# A nanobody against a bacterial MarR-type helix-turn-helix protein

The starting design is a 124-residue nanobody that lays all three CDR loops against a bacterial HTH MarR-type domain-containing protein. Nothing here is measured at the bench: structures and binding effects alike are computational predictions.

Target: MLQDAQDFLALWKDLINRVVFLEKRYVFCYEDLRLHPSELHVLLAIHNEPEANATRLAARLGVTKGAVSQALKRLEGKGVIIKSVDPSQKNEVTVLFTTVGRRAVESFLTQRSVARQRFHKHLSSLSETEKETLRRFLEEATSFLPLGK

Starting nanobody: DVQLVESGGGLVQPGGSLRLSCAYSGSGVDFYSVDWYRQAPGKERELVAGIRIYYPDYADSTNYADSVKGRFTISRDSAKNTVYLQMNSLKPEDTAVYYCNALAVIGRSARRYWGQGTQVTVSS

The predicted pose of the binder on its target:
């Protein structure tokens, strides 16, 4: 049983380091596709807003249009997306999923939904008081994060 | 193996209505858009209306040329894989050959497919 503030801080640091490690190192695998978090963020933005152009995607993701263009090039090279020029839209680039790209995104979303359900199941085993304590802790911890928010 | 089958063209008086249909099909094909274009004699082909098809549970998105807004309605019956263009309050200026166009993906290739066109004539 953890009874020391130093033990709690160590657990918190380990959790944060794990999240950062996963964001930098995680690879989603679907058949022969290997997708890194930066690529997944772009794919999910397209999935959530299929009509978004590069300017809108950059705004959604908080990055430059150039960064979006580079991510789209990598995804195209991996056979996940196709860039198509729409003659009716005066040279606007439309991003489409390939068949395998669509299935990969759907597989990722299904997998994420399963993990979310498991997390919710665990939380539902806690009392309302325990859940409220955790909620306050997470809110306070977030407010203490300097610069790295 | 993409097939587009158009129907519904004909002769109609000004103020009348017509409904065009475009049935789209293909094994292993993901359809992303179905658009209607038209080409009047001596003019370039122009977009009339389009519908974007994304996912089964995602709302379709439609667009219209300014010249037809309020008079034409594009819609889709997903059970029949058919896109309709309901044309109301027709004018002589709407006389043209109307073409169905689909953007489709097979595997890793995206291509646009054209129907053969159907004549719409608005005349007294």

Numbering is sequential along each chain, without an antibody scheme. In CDR1, D30 forms a salt bridge with target R102, and Y32 hydrogen-bonds to the backbone of target F97. CDR2 sets Y54, Y55 and Y58 against target P50, while CDR3 runs past target I82 and T98, with G107 bonded backbone to backbone with target T99. Binder R52 and R112 both pair with target D86. All substitutions are in the nanobody.

## CDR1 and CDR2

The first round makes D35T, and predicted recognition of the target improves over the starting design. The CDR1 aspartate has no steady partner, and threonine only grazes target P87 and S88, but binder S33 gains a hydrogen bond to target D86. Removing a negative charge near D86 may matter more than any direct contact. T35 is carried forward.

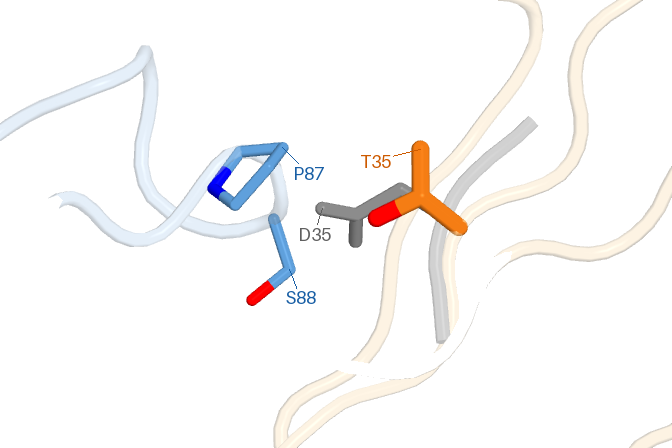
D35T beside target P87 and S88, with the old side chain gray, the new one orange and target residues blue. These views use one predicted model apiece and draw its polar contacts as dashes; some don't hold up in repeat predictions, and the text doesn't count them.

With Y54R/Y55F/P56W, the modelled grip is tighter than before, and the pose shifts. Where proline had no lasting contact, W56 lies against target H47, F97, V105, E106 and L109, a surface that suits a broad ring. R54 moves from target F97 and R102 to H47 and P50, and F55 adds a backbone hydrogen bond to H47. The credit cannot be divided, and all three stay.

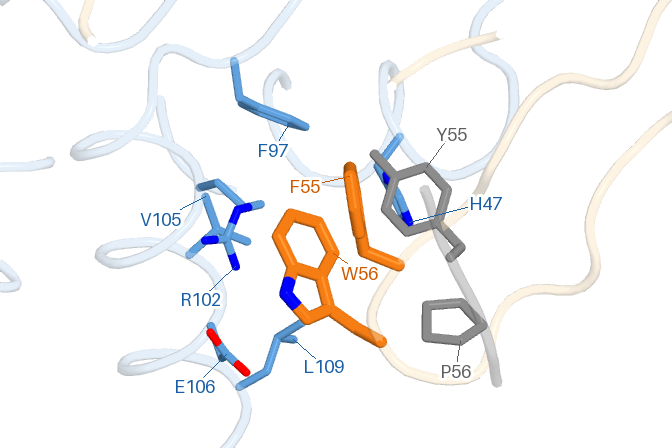
Y55F and P56W among target H47, F97, R102, V105, E106 and L109, with the old binder laid onto the new pose.

When R54Q/G107Q is introduced into the best design so far, predicted binding declines sharply. Q54 gives up target H47 and scarcely reaches P50. In CDR3, Q107 loses glycine's backbone hydrogen bonds to target T99, perhaps because a side chain prevents so close an approach. Either loss could be responsible, and the pair is dropped.

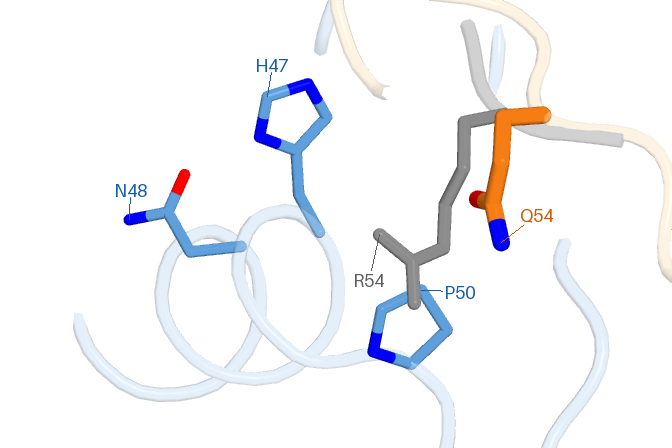
R54Q near target H47, N48 and P50.

G28V/W56F/I106L reduces computed engagement of the target and is not kept. Positions 28 and 106 have only a glancing contact with target T99 to lose. F56 is the likelier cause: still aromatic but smaller, it touches target L109 and T110 and leaves most of tryptophan's patch uncovered.

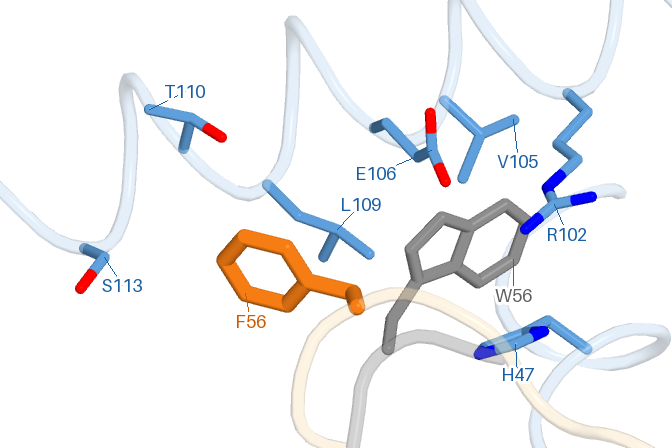
W56F with target H47, R102, V105, E106, L109, T110 and S113.

## CDR3 and the target's strands

My read of the prediction for R108T/A110F is a loss in affinity. T108 still rests on target T98, and F110 fits against target I82, S84 and L96 more fully than alanine does. Binder L47 comes off target S88, but the contacts do not really explain the decline. Both substitutions are discarded.

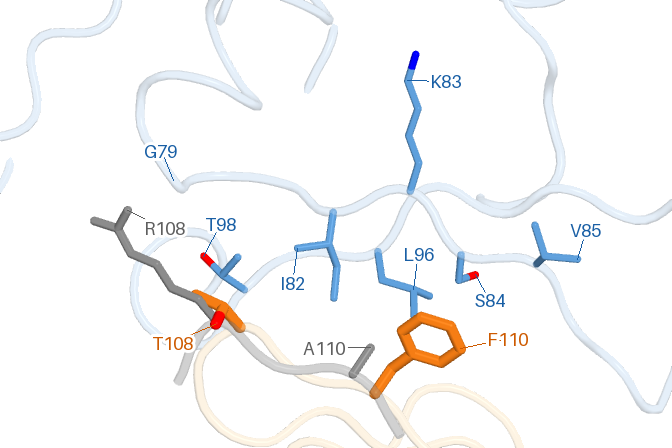
A110F and R108T near target G79, I82, K83, S84, V85, L96 and T98.

In the I106R/R112I variant, predicted recognition is better than in the best design so far. R106, like isoleucine, only brushes target T99. I112 trades a salt bridge with target D86 for nonpolar contact with P87. Binder Y37 also settles onto that proline, while S33 hydrogen-bonds to target D86 and T35 to the backbone of target S88. A closer fit around this loop may outweigh the lost charge pair, though neither substitution is tested alone. Both are carried forward.

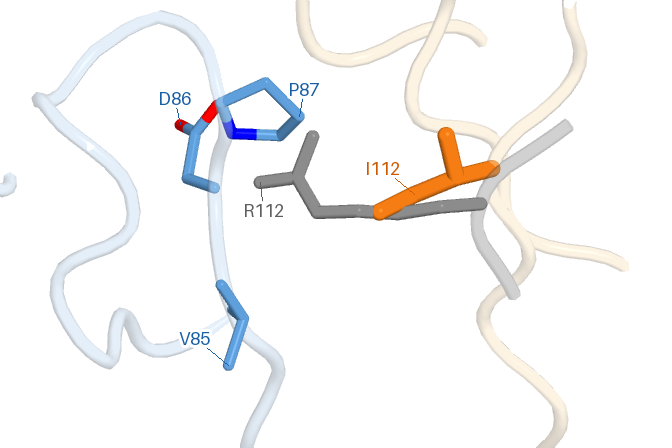
R112I beside target V85, D86 and P87.

## CDR1 and the flanking contacts

The Y32D/S33G variant's predicted grip is far looser, with no reliable pose, and it is set aside. In the best design so far, Y32 covers target L96 and F97 and hydrogen-bonds to the F97 backbone, while S33 bonds to target D86. Aspartate is probably a poor match for that hydrophobic surface, and glycine has no hydroxyl to offer.

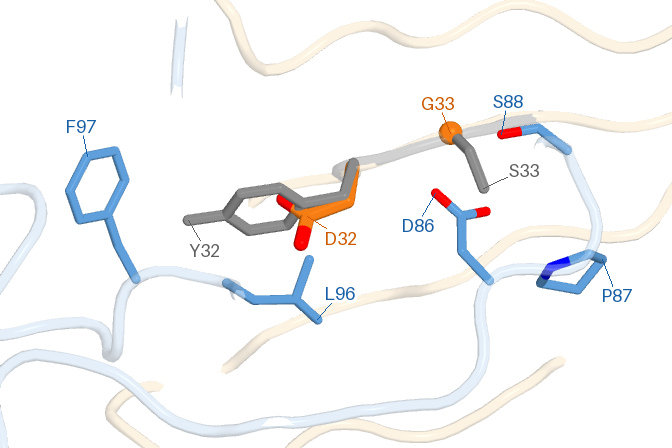
Y32D and S33G near target D86, P87, S88, L96 and F97, with the variant laid onto the earlier design's pose.

When Y58Q/S109T goes in, modelled binding holds about steady. Q58 keeps target H47 but loses N48, and position 109 skims target I82 either way. Binder R52 exchanges its hydrogen bond to target T94 for a salt bridge with E51. These edge positions seem tolerant, but the best design so far stays unchanged.

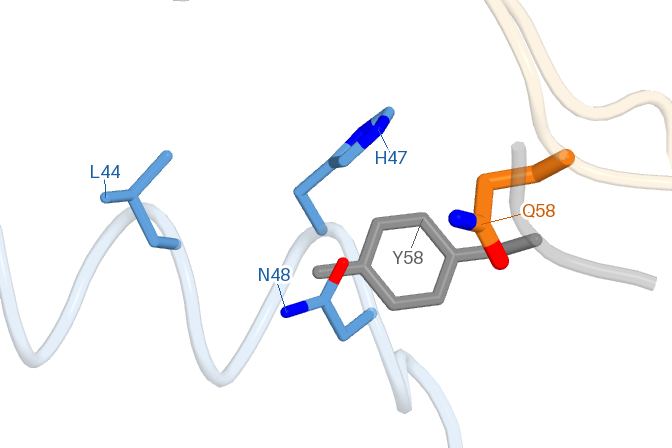
Y58Q beside target L44, H47 and N48.

The predicted effect of S33A/L103G is weaker engagement. Alanine cannot make serine's hydrogen bond to target D86, and glycine removes leucine's packing on target D86 and L96. Binder Y32 also slips off target F97. New salt bridges elsewhere apparently do not compensate, and the pair is dropped.

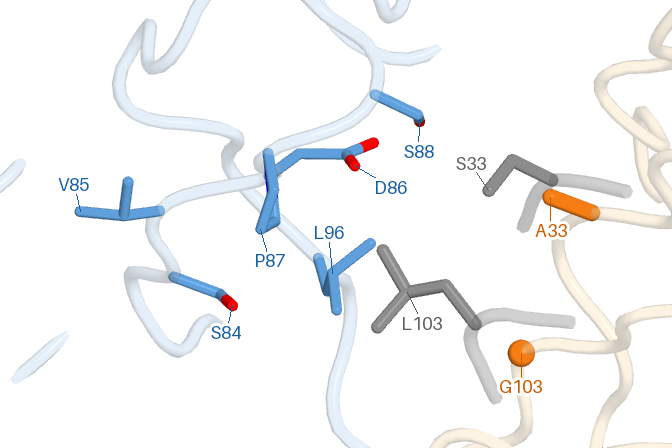
L103G and S33A near target S84, V85, D86, P87, S88 and L96.

## CDR2 and its neighbors

I read R52N/W56T/I112R as a large predicted loss in affinity, and it is not kept. No dependable pose emerges, so I can only point to what is removed. R52 pairs with target D86 and hydrogen-bonds to T94 and the V95 backbone, a network that neutral, shorter asparagine is unlikely to span. The W56 ring and I112's contact with target P87 go too.

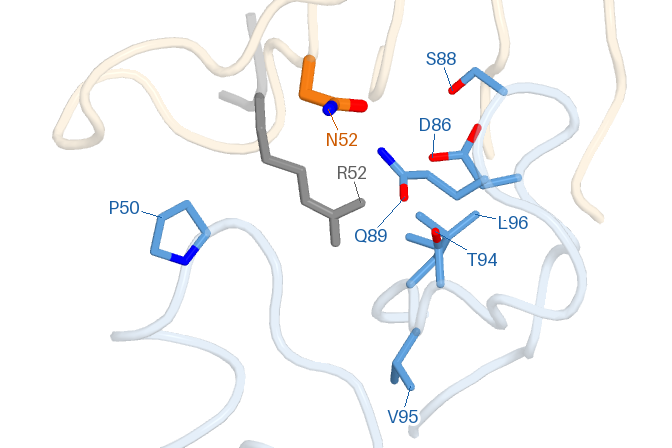
R52N with target P50, D86, S88, Q89, T94, V95 and L96.

For R52V/R54H/L103Y, computed recognition is much poorer, again without a trustworthy pose. Valine cannot supply R52's polar contacts, histidine may not reach the target H47 and N48 backbone that R54 bonds to, and tyrosine may crowd leucine's place by target D86 and L96. These remain guesses, and none of the three is retained.

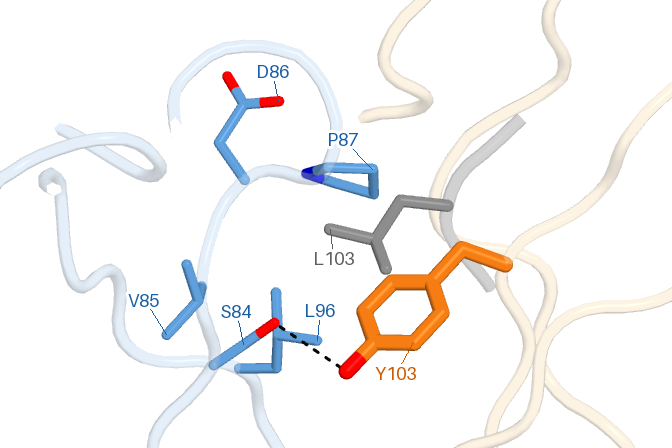
L103Y near target S84, V85, D86, P87 and L96.

T35D/R54F gives a far looser modelled grip and is discarded. D35 brings a negative charge close to target D86 and loses threonine's contacts with P87 and S88, consistent with the first round. F54 sits on target P50 and E51, but its ring cannot replace arginine's hydrogen bonds to the H47 and N48 backbone.

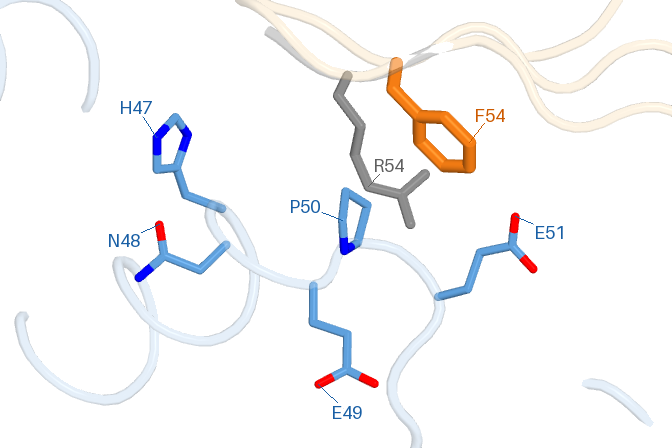
R54F beside target H47, N48, E49, P50 and E51.

When W56K is introduced alone, predicted binding declines. Lysine reaches target L109 and hydrogen-bonds to T110, but abandons H47, F97, R102, V105 and E106. This isolates position 56 and suggests that a slender chain with a polar tip cannot replace the ring's broad coverage. W56 stays.

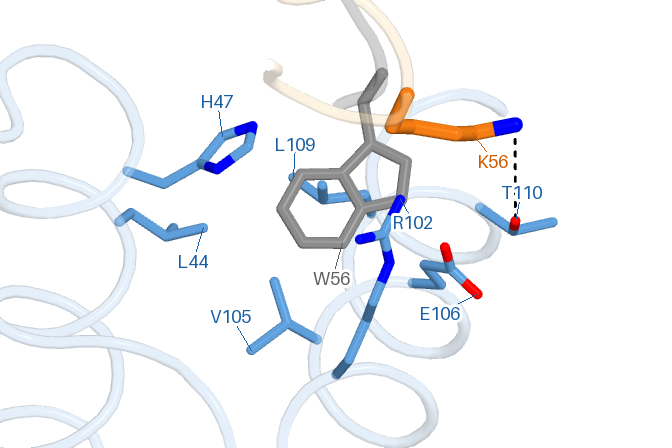
W56K among target L44, H47, R102, V105, E106, L109 and T110.

F55Y/W56T/R106V lowers computed engagement and is not adopted. Y55 holds none of phenylalanine's contacts with target H47, F97 and R102, and little T56 keeps only H47. Position 106 remains marginal beside target T99. Tyrosine does make contacts at 55 in the starting pose, so I would not blame its hydroxyl alone.

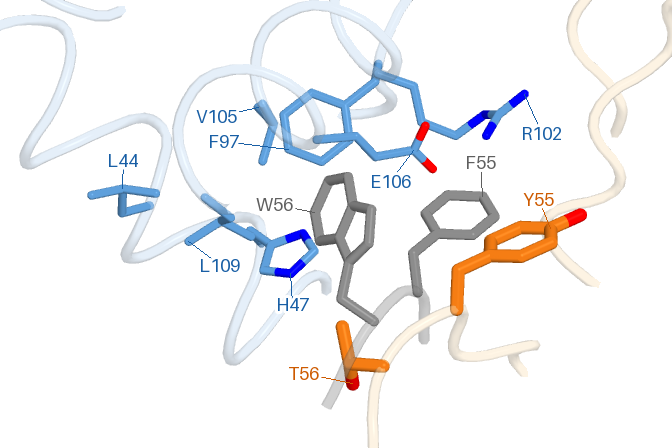
W56T and F55Y with target L44, H47, F97, R102, V105, E106 and L109.

My read on T35D/R54W/W56T is a steep drop in predicted affinity, with no convincing pose. It restores the acid near target D86, removes R54's hydrogen-bonding guanidinium and shrinks the ring at 56 to a short branch. Any of these could contribute, and the variant is dropped.

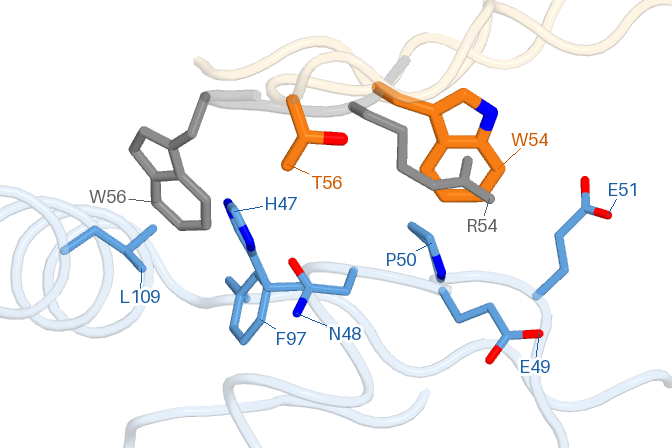
W56T and R54W near target H47, N48, E49, P50, E51, F97 and L109.

## The whole interface

The overall best comes from the sixth round and carries D35T/Y54R/Y55F/P56W/I106R/R112I. It is predicted to bind far better than the start, with moderate confidence in the modelled interface.

Final nanobody: DVQLVESGGGLVQPGGSLRLSCAYSGSGVDFYSVTWYRQAPGKERELVAGIRIRFWDYADSTNYADSVKGRFTISRDSAKNTVYLQMNSLKPEDTAVYYCNALAVRGRSARIYWGQGTQVTVSS

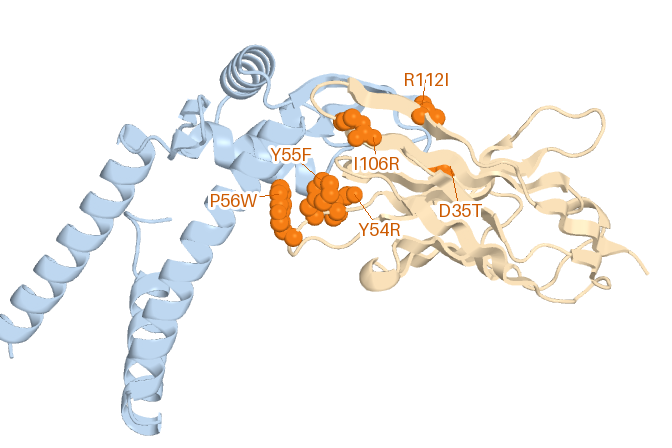
The final complex, with the target pale blue, the binder pale orange and side chains that differ from the start as orange spheres.

The predictions favor tryptophan at binder position 56, spread across target H47, F97, V105 and L109, with F55 alongside. Around target D86, P87 and S88, they favor small hydroxyl side chains at 33 and 35, arginine at 52 and nonpolar packing from I112. They also favor keeping R54 for the target H47 and N48 backbone, Y32 and L103 over target L96, and G107 against target T99. Apart from 35 and 56, these preferences rest on combined substitutions.

Positions 58 and 109 look more forgiving. The things to avoid are an acid at 35, a smaller side chain at 56, and stripping the side chains that hold target D86 and L96.